The target is a DUF3168 domain-containing protein from Roseobacteraceae.

Target sequence: MEETLFQVLSPLGHPVVWGVFDEEQPYPQISLQQISGPGNHTLTGRGGIETARVQINVDAETYLDARDTAAQIALALEAIRNTGGIVRCYELNRRAAHSAADGDVIRRFSLDFKVRYRA

Starting nanobody, numbered sequentially along the chain: QVQLQESGGGLVQPGGSLRLSCAASGFTDSIIAMRWYRQAPGEEREFVAFIYVANGYANYADSVKGRFTISRDNGKNTLYLQMNSLKPEDTAVYFCVAFLYNGEKSWGQGTQVTVSS

The predicted pose of the binder on its target:
């Protein structure tokens, strides 16, 4: 699941990471975090389809860059149809947030996705 | 493995049109997205357009928006770039690139487009 999500977002041309970036990277930046899912892999009859909730954060220098990049992410993930071990992704939520408390004013959009995938 | 071969380049007058093709062969089911890049002599490669294979989501560099259209055929093994209202600034070697689910990229050899009066 994780590798496929990373590779699907890579053609957008922005830095992508699971977790946090180790080095300074240009904006917009994309980070992924699994919020919920099964603690271990479990079989669900035939096919072994599991569900995870993944948060995707976009950090950018402007509100418009963050919003536009978030829209691109949603469209890229919508392209997944039963490929790379992922059945489909569903957007659950998209919200604006700020990270000004961490120093420079950075604009953030956060997306929550439900990811259905084959174990 | 995916192999790419570009075609359709040539000489055209300003204001003219060309249609580039990029034929894909091999494990084409592994392709996530495809891009067109271009490179003029002495310049770095420039992004032109991309398309996501499964849903057709496409986007363009600002310099070509409204003039160029990226698409794929019904067989989904050939990528196209329709280039309209061509300008001398569009003169470059055009490359197609496939992004694969395993993280690999496949490049074509390029096709020359020259826009000159």
């Amino acid at each position: 699941m994780e590798e496929t999500l990373f590779q699907v977002l890579s053609p957008l041309g922005h830095p992508v990471v699971w977790g946090v970036f180790d080095e300074e990277q240009p904006y917009p930046q994309i980070s992924l975090q699994q919020i919920s899912g099964p603690g271990n892999h479990t079989l669900t009859g035939r096919g072994g389809i599991e569900t995870a909730r993944v948060q995707i954060n976009v950090d950018a220098e402007t509100y418009l860059d963050a919003r536009d990049t978030a829209a691109q992410i949603a469209l890229a993930l919508e392209a997944i149809r039963n490929t790379g071990g992922i059945v489909r992704c569903y957007e659950l939520n998209r919200r604006a947030a700020h990270s000004a408390a961490d120093g420079d004013v950075i604009r953030r959009f956060s997306l929550d996705f439900k990811v259905r995938y084959r174990a | 493995q995916v192999q790419l071969q570009e075609s359709g380049g040539g000489l055209v007058q300003p204001g003219g049109s060309l249609r580039l093709s990029c034929a894909a062969s091999g494990f084409t089911d592994s392709i996530i997205a495809m891009r067109w890049y271009r490179q003029a002599p002495g310049e770095e490669r420039e992004f032109v357009a991309f398309i996501y294979v499964a849903n057709g989501y496409a986007n363009y560099a600002d310099s070509v928006k409204g003039r160029f259209t990226i698409s794929r055929d019904n067989g989904k093994n050939t990528l196209y770039l329709q280039m309209n209202s061509l300008k001398p600034e569009d003169t470059a070697v055009y490359f197609c690139v496939a992004f694969l689910y395993n993280g690999e990229k496949s490049w074509g050899q390029g096709t020359q487009v020259t826009v000159s009066s």

All structures and outcomes here come from computation, and none has been checked by experiment.

The first step mutated the binder's Tyr101 to Ile, in CDR3, and the calculation favored it. The tyrosine had touched the target's Thr4, Val8 and Thr83 and hydrogen-bonded to Thr83, while isoleucine kept only the packing against Thr83. The lost contacts don't explain the gain, though a compact, branched side chain may fit this spot more easily. This design became the incumbent.

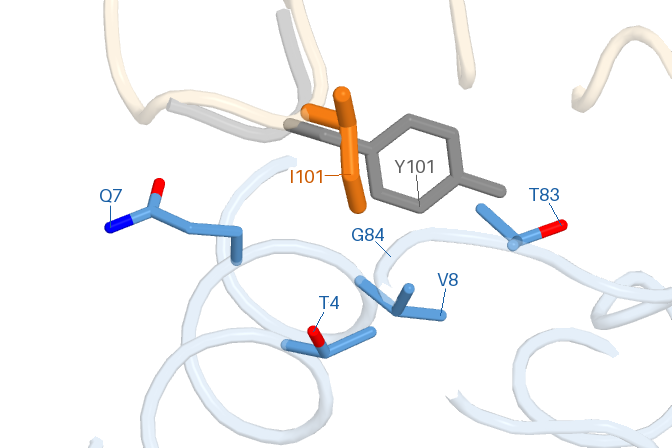
Tyr101 to Ile near Thr4, Val8 and Thr83, with the old side chain gray, the new one orange and the target's residues blue. The close-ups each come from a single predicted structure, whose polar contacts are dashed; the text counts only contacts that most of the models share.

Step two paired Ala54 to Leu in CDR2 with Ile101 to Gln, and was strongly disfavored. No reliable binding arrangement emerged. Leucine added bulk where a methyl group had met the target's Ala79, and glutamine put a polar amide where isoleucine had met Thr83. Either could be responsible.

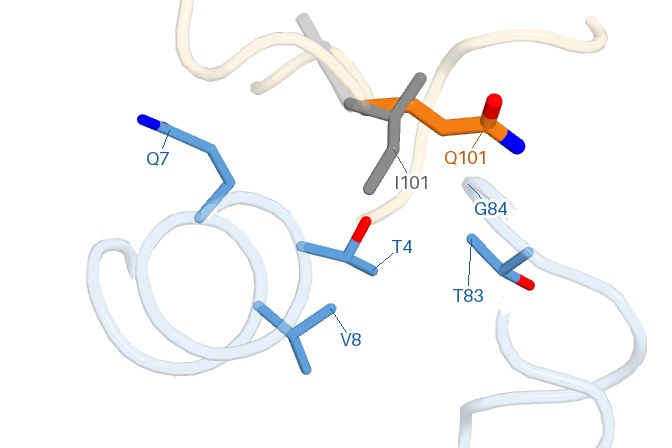
Ile101 to Gln, overlaid on the earlier pose near the target's Thr4 and Thr83.

Next came Ile32 to Leu in CDR1 and Asn55 to Leu in CDR2, a pair expected to hurt badly. The model could not place the binder with confidence. Ile32 had rested on the target's Gln7 and Val8, and leucine branches differently. Asn55 had touched Ala79 and hydrogen-bonded to the backbone of Leu75, which a hydrocarbon side chain cannot do.

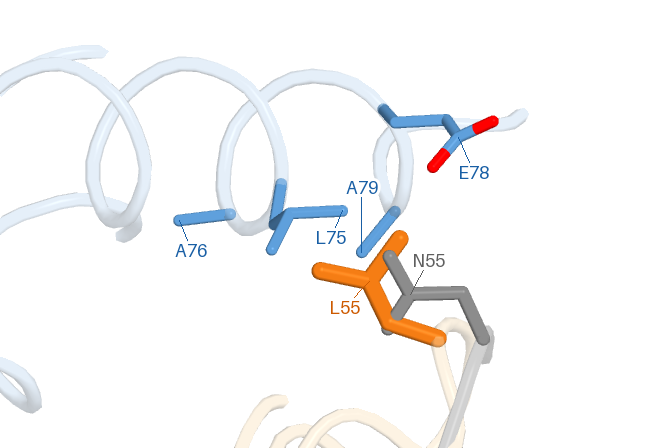
Asn55 to Leu, overlaid on the earlier pose beside the target's Leu75, Glu78 and Ala79.

Tyr57 to Trp, in CDR2, underperformed in silico. Tryptophan kept the tyrosine's contacts with the target's Gln72 and Leu75 and also reached Leu12 and Ala76. Touching more of the target was not enough, perhaps because the double ring fits awkwardly against this helix.

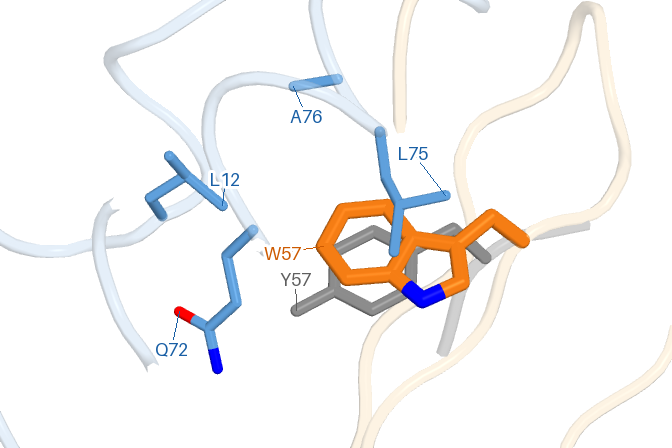
Tyr57 to Trp among the target's Leu12, Gln72, Leu75 and Ala76.

Step five, Ile32 to Asp with Gly103 to Ser in CDR3, was expected to give a much weaker binder. Its position on the target was uncertain. Aspartate brought a charge to the contact with the target's Gln7 and hydrophobic Val8, a plausible cost, while serine added a side chain where glycine had only grazed Gln7.

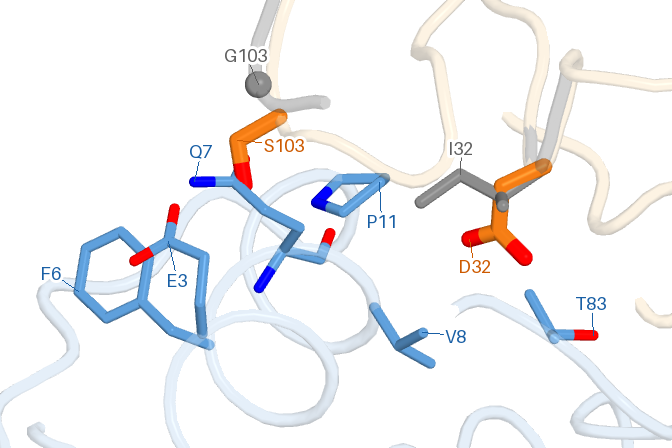
Ile32 to Asp and Gly103 to Ser, overlaid on the earlier pose near the target's Gln7 and Val8.

Phe50 to Tyr in CDR2 and Phe99 to Tyr in CDR3 together made little difference in the calculation. The rings still lay against the target's Leu12 and Pro11, respectively, so the added hydroxyls seem to have been tolerated. Elsewhere, the binder's Arg35 lost a hydrogen bond to the Leu12 backbone. The incumbent stayed.

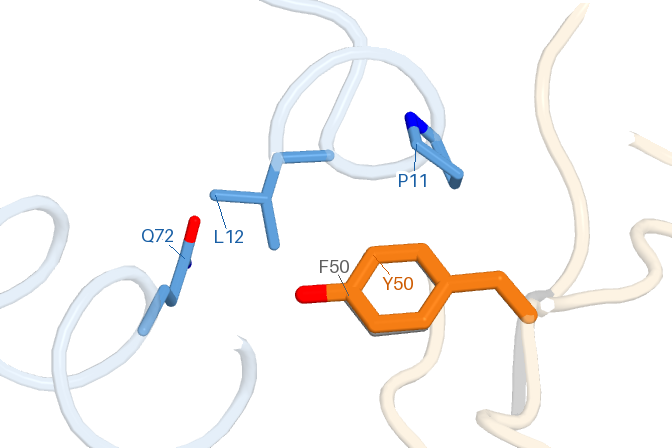
Phe50 to Tyr beside the target's Pro11 and Leu12.

Step seven combined Tyr57 to Thr with Asn59 to Tyr, both in CDR2, and underperformed heavily in silico. There was no dependable complex to inspect. Threonine removed the ring that had covered the target's Gln72 and Leu75, and a new ring at 59, where asparagine had just brushed Gln72, evidently did not compensate.

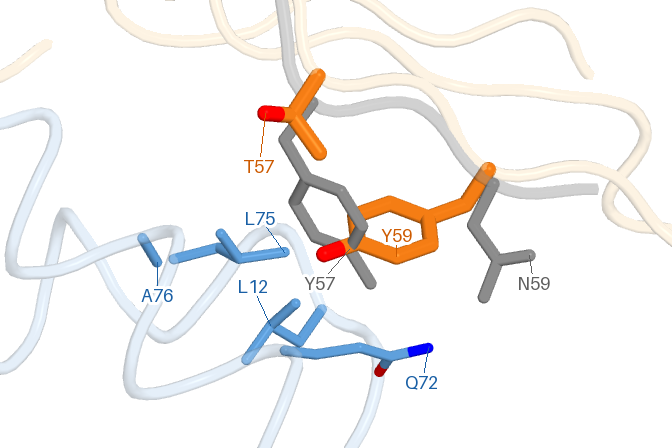
Tyr57 to Thr and Asn59 to Tyr near the target's Gln72 and Leu75.

The single mutation Phe99 to Val was strongly disfavored by the calculation, which found no convincing pose. Phenylalanine had packed against the target's Pro11. Aromatic faces pair well with proline rings, and valine, although hydrophobic, probably lacks the reach and flat surface to stand in.

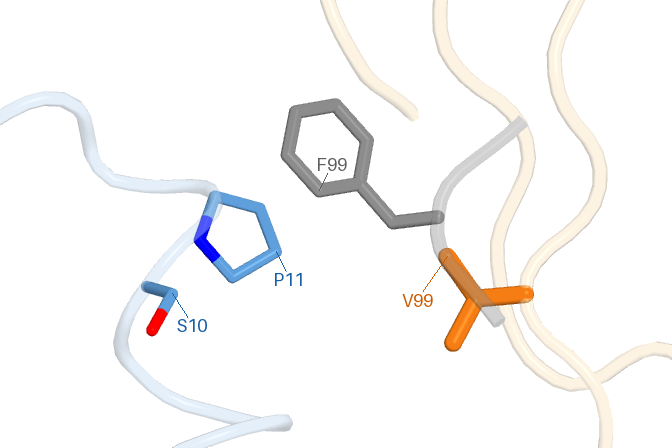
Phe99 to Val beside the target's Ser10 and Pro11.

Step nine brought Arg35 to Lys in CDR1 together with Phe99 to Tyr, and was expected to help. Arginine had hydrogen-bonded to the backbone of the target's Pro11 and Leu12. Lysine kept the Pro11 bond and also packed against that proline, as did Tyr99. Since Tyr99 had already appeared in a neutral pair, lysine is the likelier contributor, but neither was tried alone. Both entered the incumbent.

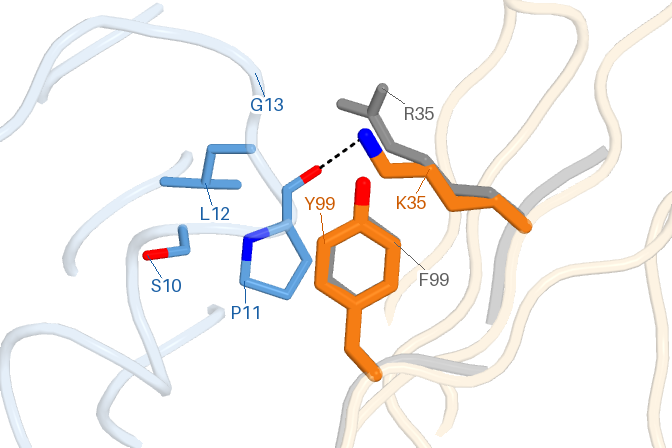
Arg35 to Lys and Phe99 to Tyr around the target's Pro11 and Leu12.

Tyr57 to Phe with Tyr99 to Gly was expected to produce a far weaker binder. The prediction settled on no clear placement. Phenylalanine preserved the ring that had faced the target's Gln72 and Leu75, whereas glycine removed the whole side chain from Pro11. Given the valine result at 99, glycine is the stronger suspect.

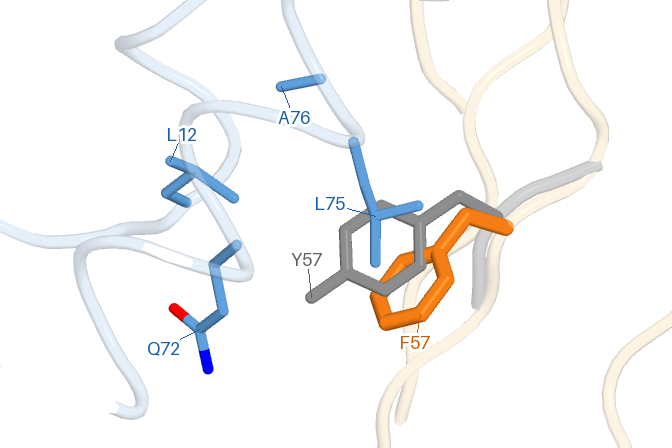
Tyr57 to Phe, overlaid on the earlier pose beside the target's Gln72 and Leu75.

In step eleven, Tyr99 to Arg and Gly103 to Ala were sharply disfavored. Again the binder could not be positioned reliably. Arginine replaced the ring on the target's Pro11 with a flexible, charged chain, and alanine added a methyl near Gln7. The result fits a need for an aromatic at 99, without isolating it.

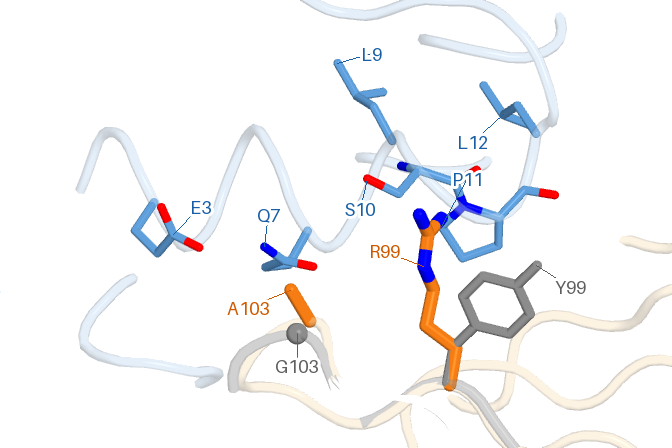
Tyr99 to Arg and Gly103 to Ala, overlaid on the earlier pose near the target's Gln7 and Pro11.

Ala54 to Phe with Ile101 to Leu underperformed by a wide margin in silico. Phe54 extended beyond the target's Ala79 to Val8 and Ala76, and Leu101 traded Thr83 for Thr4 and Gly84. Meanwhile the binder's Ile32 lost Val8, and its Tyr52 lost both Val8 and Ala79. The new ring may have taken over surface that its neighbors were already using well.

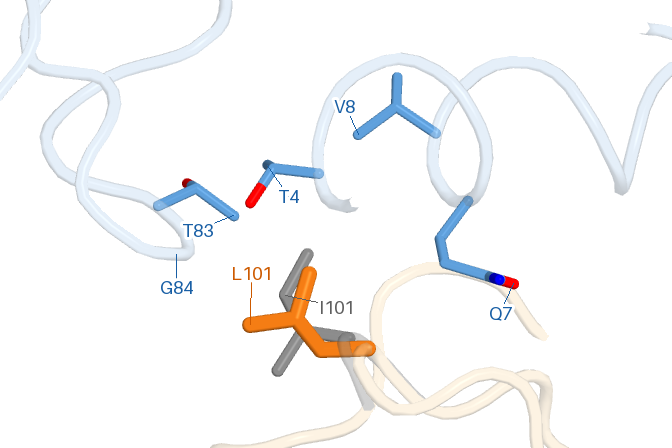
Ile101 to Leu near the target's Thr4, Thr83 and Gly84.

Gly103 to Phe, on its own, was expected to hurt severely. It left no trustworthy pose. Glycine had made only glancing contact with the target's Gln7, but that need not mean there was room to fill. A ring may crowd the helix, or CDR3 may rely on the backbone shapes that glycine allows.

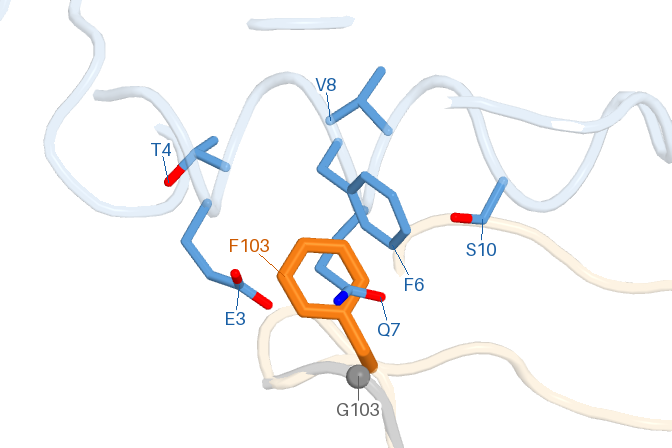
Gly103 to Phe, overlaid on the earlier pose near the target's Glu3 and Gln7.

Step fourteen joined Asn55 to Leu with Ile101 to Phe, and the calculation heavily disfavored it. The modelled complex was too uncertain to read. In the incumbent, Asn55 hydrogen-bonded to the target's Glu78 as well as the Leu75 backbone, and leucine could do neither. Phenylalanine also returned a bulky ring to the spot beside Thr83.

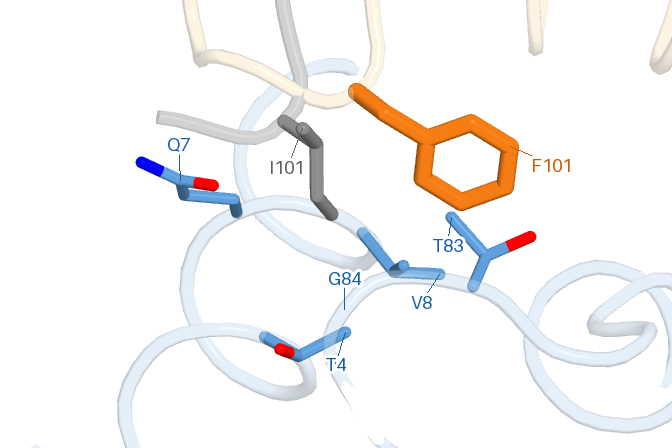
Ile101 to Phe near the target's Thr4, Val8 and Thr83.

A much weaker binder was expected from Ala33 to Thr in CDR1 with Tyr99 to Asn. No well-defined pose resulted. Both original residues had touched the target's Pro11, so the pair enlarged a small contact and removed an aromatic one, leaving the proline with more polar neighbors.

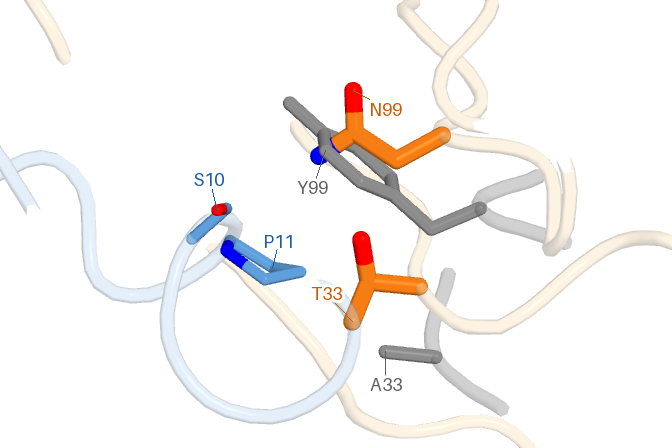
Ala33 to Thr and Tyr99 to Asn around the target's Ser10 and Pro11.

Tyr52 to Phe, in CDR2, underperformed drastically in silico. Deleting just the hydroxyl left the binder without a credible placement. Tyr52 had nestled among the target's Val8, Pro11, Leu12, Ala76 and Ala79 and hydrogen-bonded to the Val8 backbone. That bond probably anchors the ring within an otherwise hydrophobic patch.

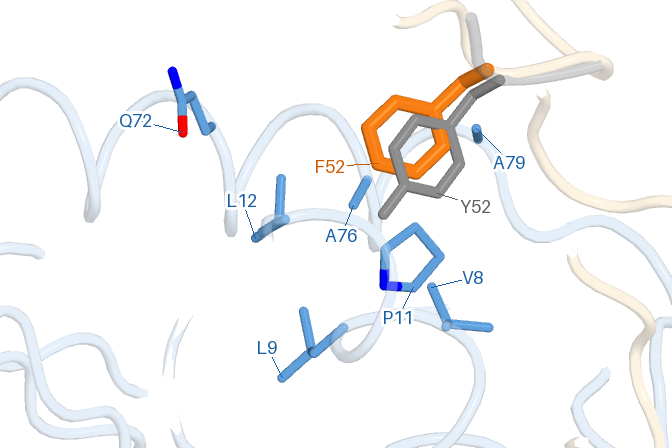
Tyr52 to Phe among the target's Val8, Pro11, Leu12, Ala76 and Ala79.

Step seventeen, Ala54 to Gly with Tyr57 to Phe, outperformed the incumbent in silico. Gly54 only skimmed the target's Ala79, and Phe57 kept the packing on Gln72 and Leu75. Unlike Tyr52, Tyr57 had shown no hydrogen bond to the target, so its hydroxyl was plausibly expendable, while glycine may have eased the CDR2 turn. The contacts cannot apportion the gain, and both mutations were carried forward.

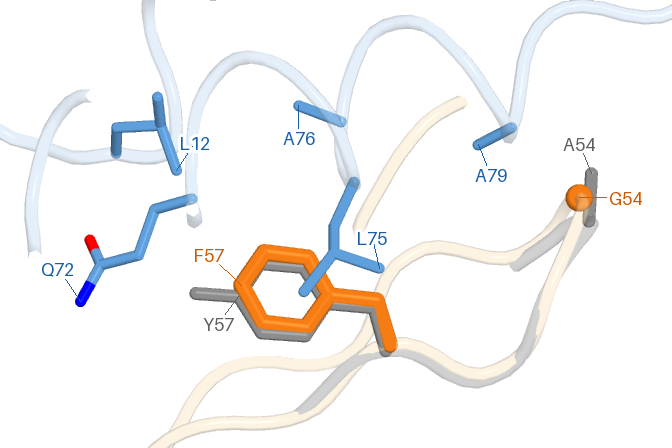
Ala54 to Gly and Tyr57 to Phe near the target's Gln72, Leu75 and Ala79.

Asn55 to Ser was expected to hurt greatly, and the pose became unreliable. Serine can form hydrogen bonds, but it is probably too short to reproduce the amide's links to the target's Leu75 backbone and Glu78 along with its packing on Ala79. Polarity alone was not sufficient.

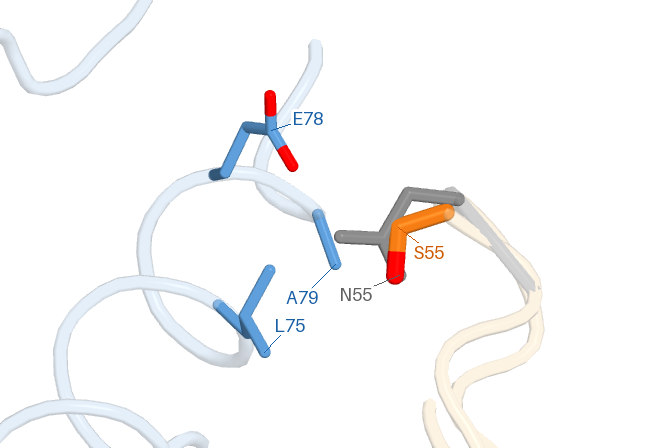
Asn55 to Ser, overlaid on the earlier pose beside the target's Leu75, Glu78 and Ala79.

Gly54 to Lys was strongly disfavored, with no firm placement on the target. A long, charged side chain replaced a glycine that had scarcely met the target's Ala79. Together with the leucine and phenylalanine variants, this suggests that position 54 needs to stay small.

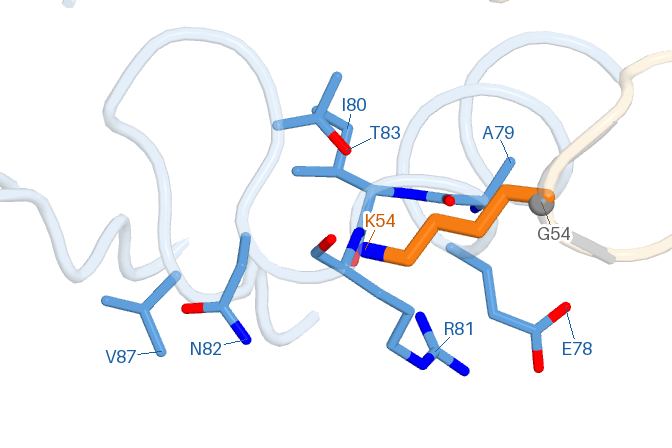
Gly54 to Lys, overlaid on the earlier pose near the target's Glu78 and Ala79.

The best design overall came from step seventeen and carried Arg35 to Lys, Ala54 to Gly, Tyr57 to Phe, Phe99 to Tyr and Tyr101 to Ile. It far outperformed the starting nanobody in silico, with a confidently predicted interface.

Final sequence: QVQLQESGGGLVQPGGSLRLSCAASGFTDSIIAMKWYRQAPGEEREFVAFIYVGNGFANYADSVKGRFTISRDNGKNTLYLQMNSLKPEDTAVYFCVAYLINGEKSWGQGTQVTVSS

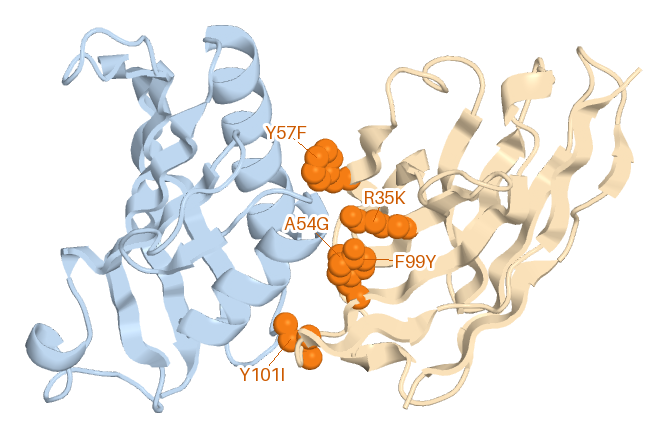
The final complex, with the target pale blue, the binder pale orange and the side chains that differ from the start as orange spheres.

Against this target, the predictions favor close-fitting, mostly hydrophobic packing secured by a few hydrogen bonds. At the center, the binder's Tyr52 needs its hydroxyl for the target's Val8 backbone, and Asn55 supplies an amide for the Leu75 backbone and Glu78. The target's Pro11 is best met by an aromatic at binder position 99, alongside Ala33 and a Lys35 that bonds to its backbone.

Around that core, the calculations favor single rings at binder positions 50 and 57, facing the target's Leu12 and its Gln72 and Leu75, respectively. Isoleucine suits 32, against the target's Gln7 and Val8, and 101, against Thr4 and Thr83, though the alternatives at 32 were tried only in pairs. Binder positions 54 and 103 are best left as glycine. The predictions warn against adding bulk there, removing the ring at 99, or giving up the hydrogen bonds at 52 and 55, and they show that extra contacts alone do not make a better design.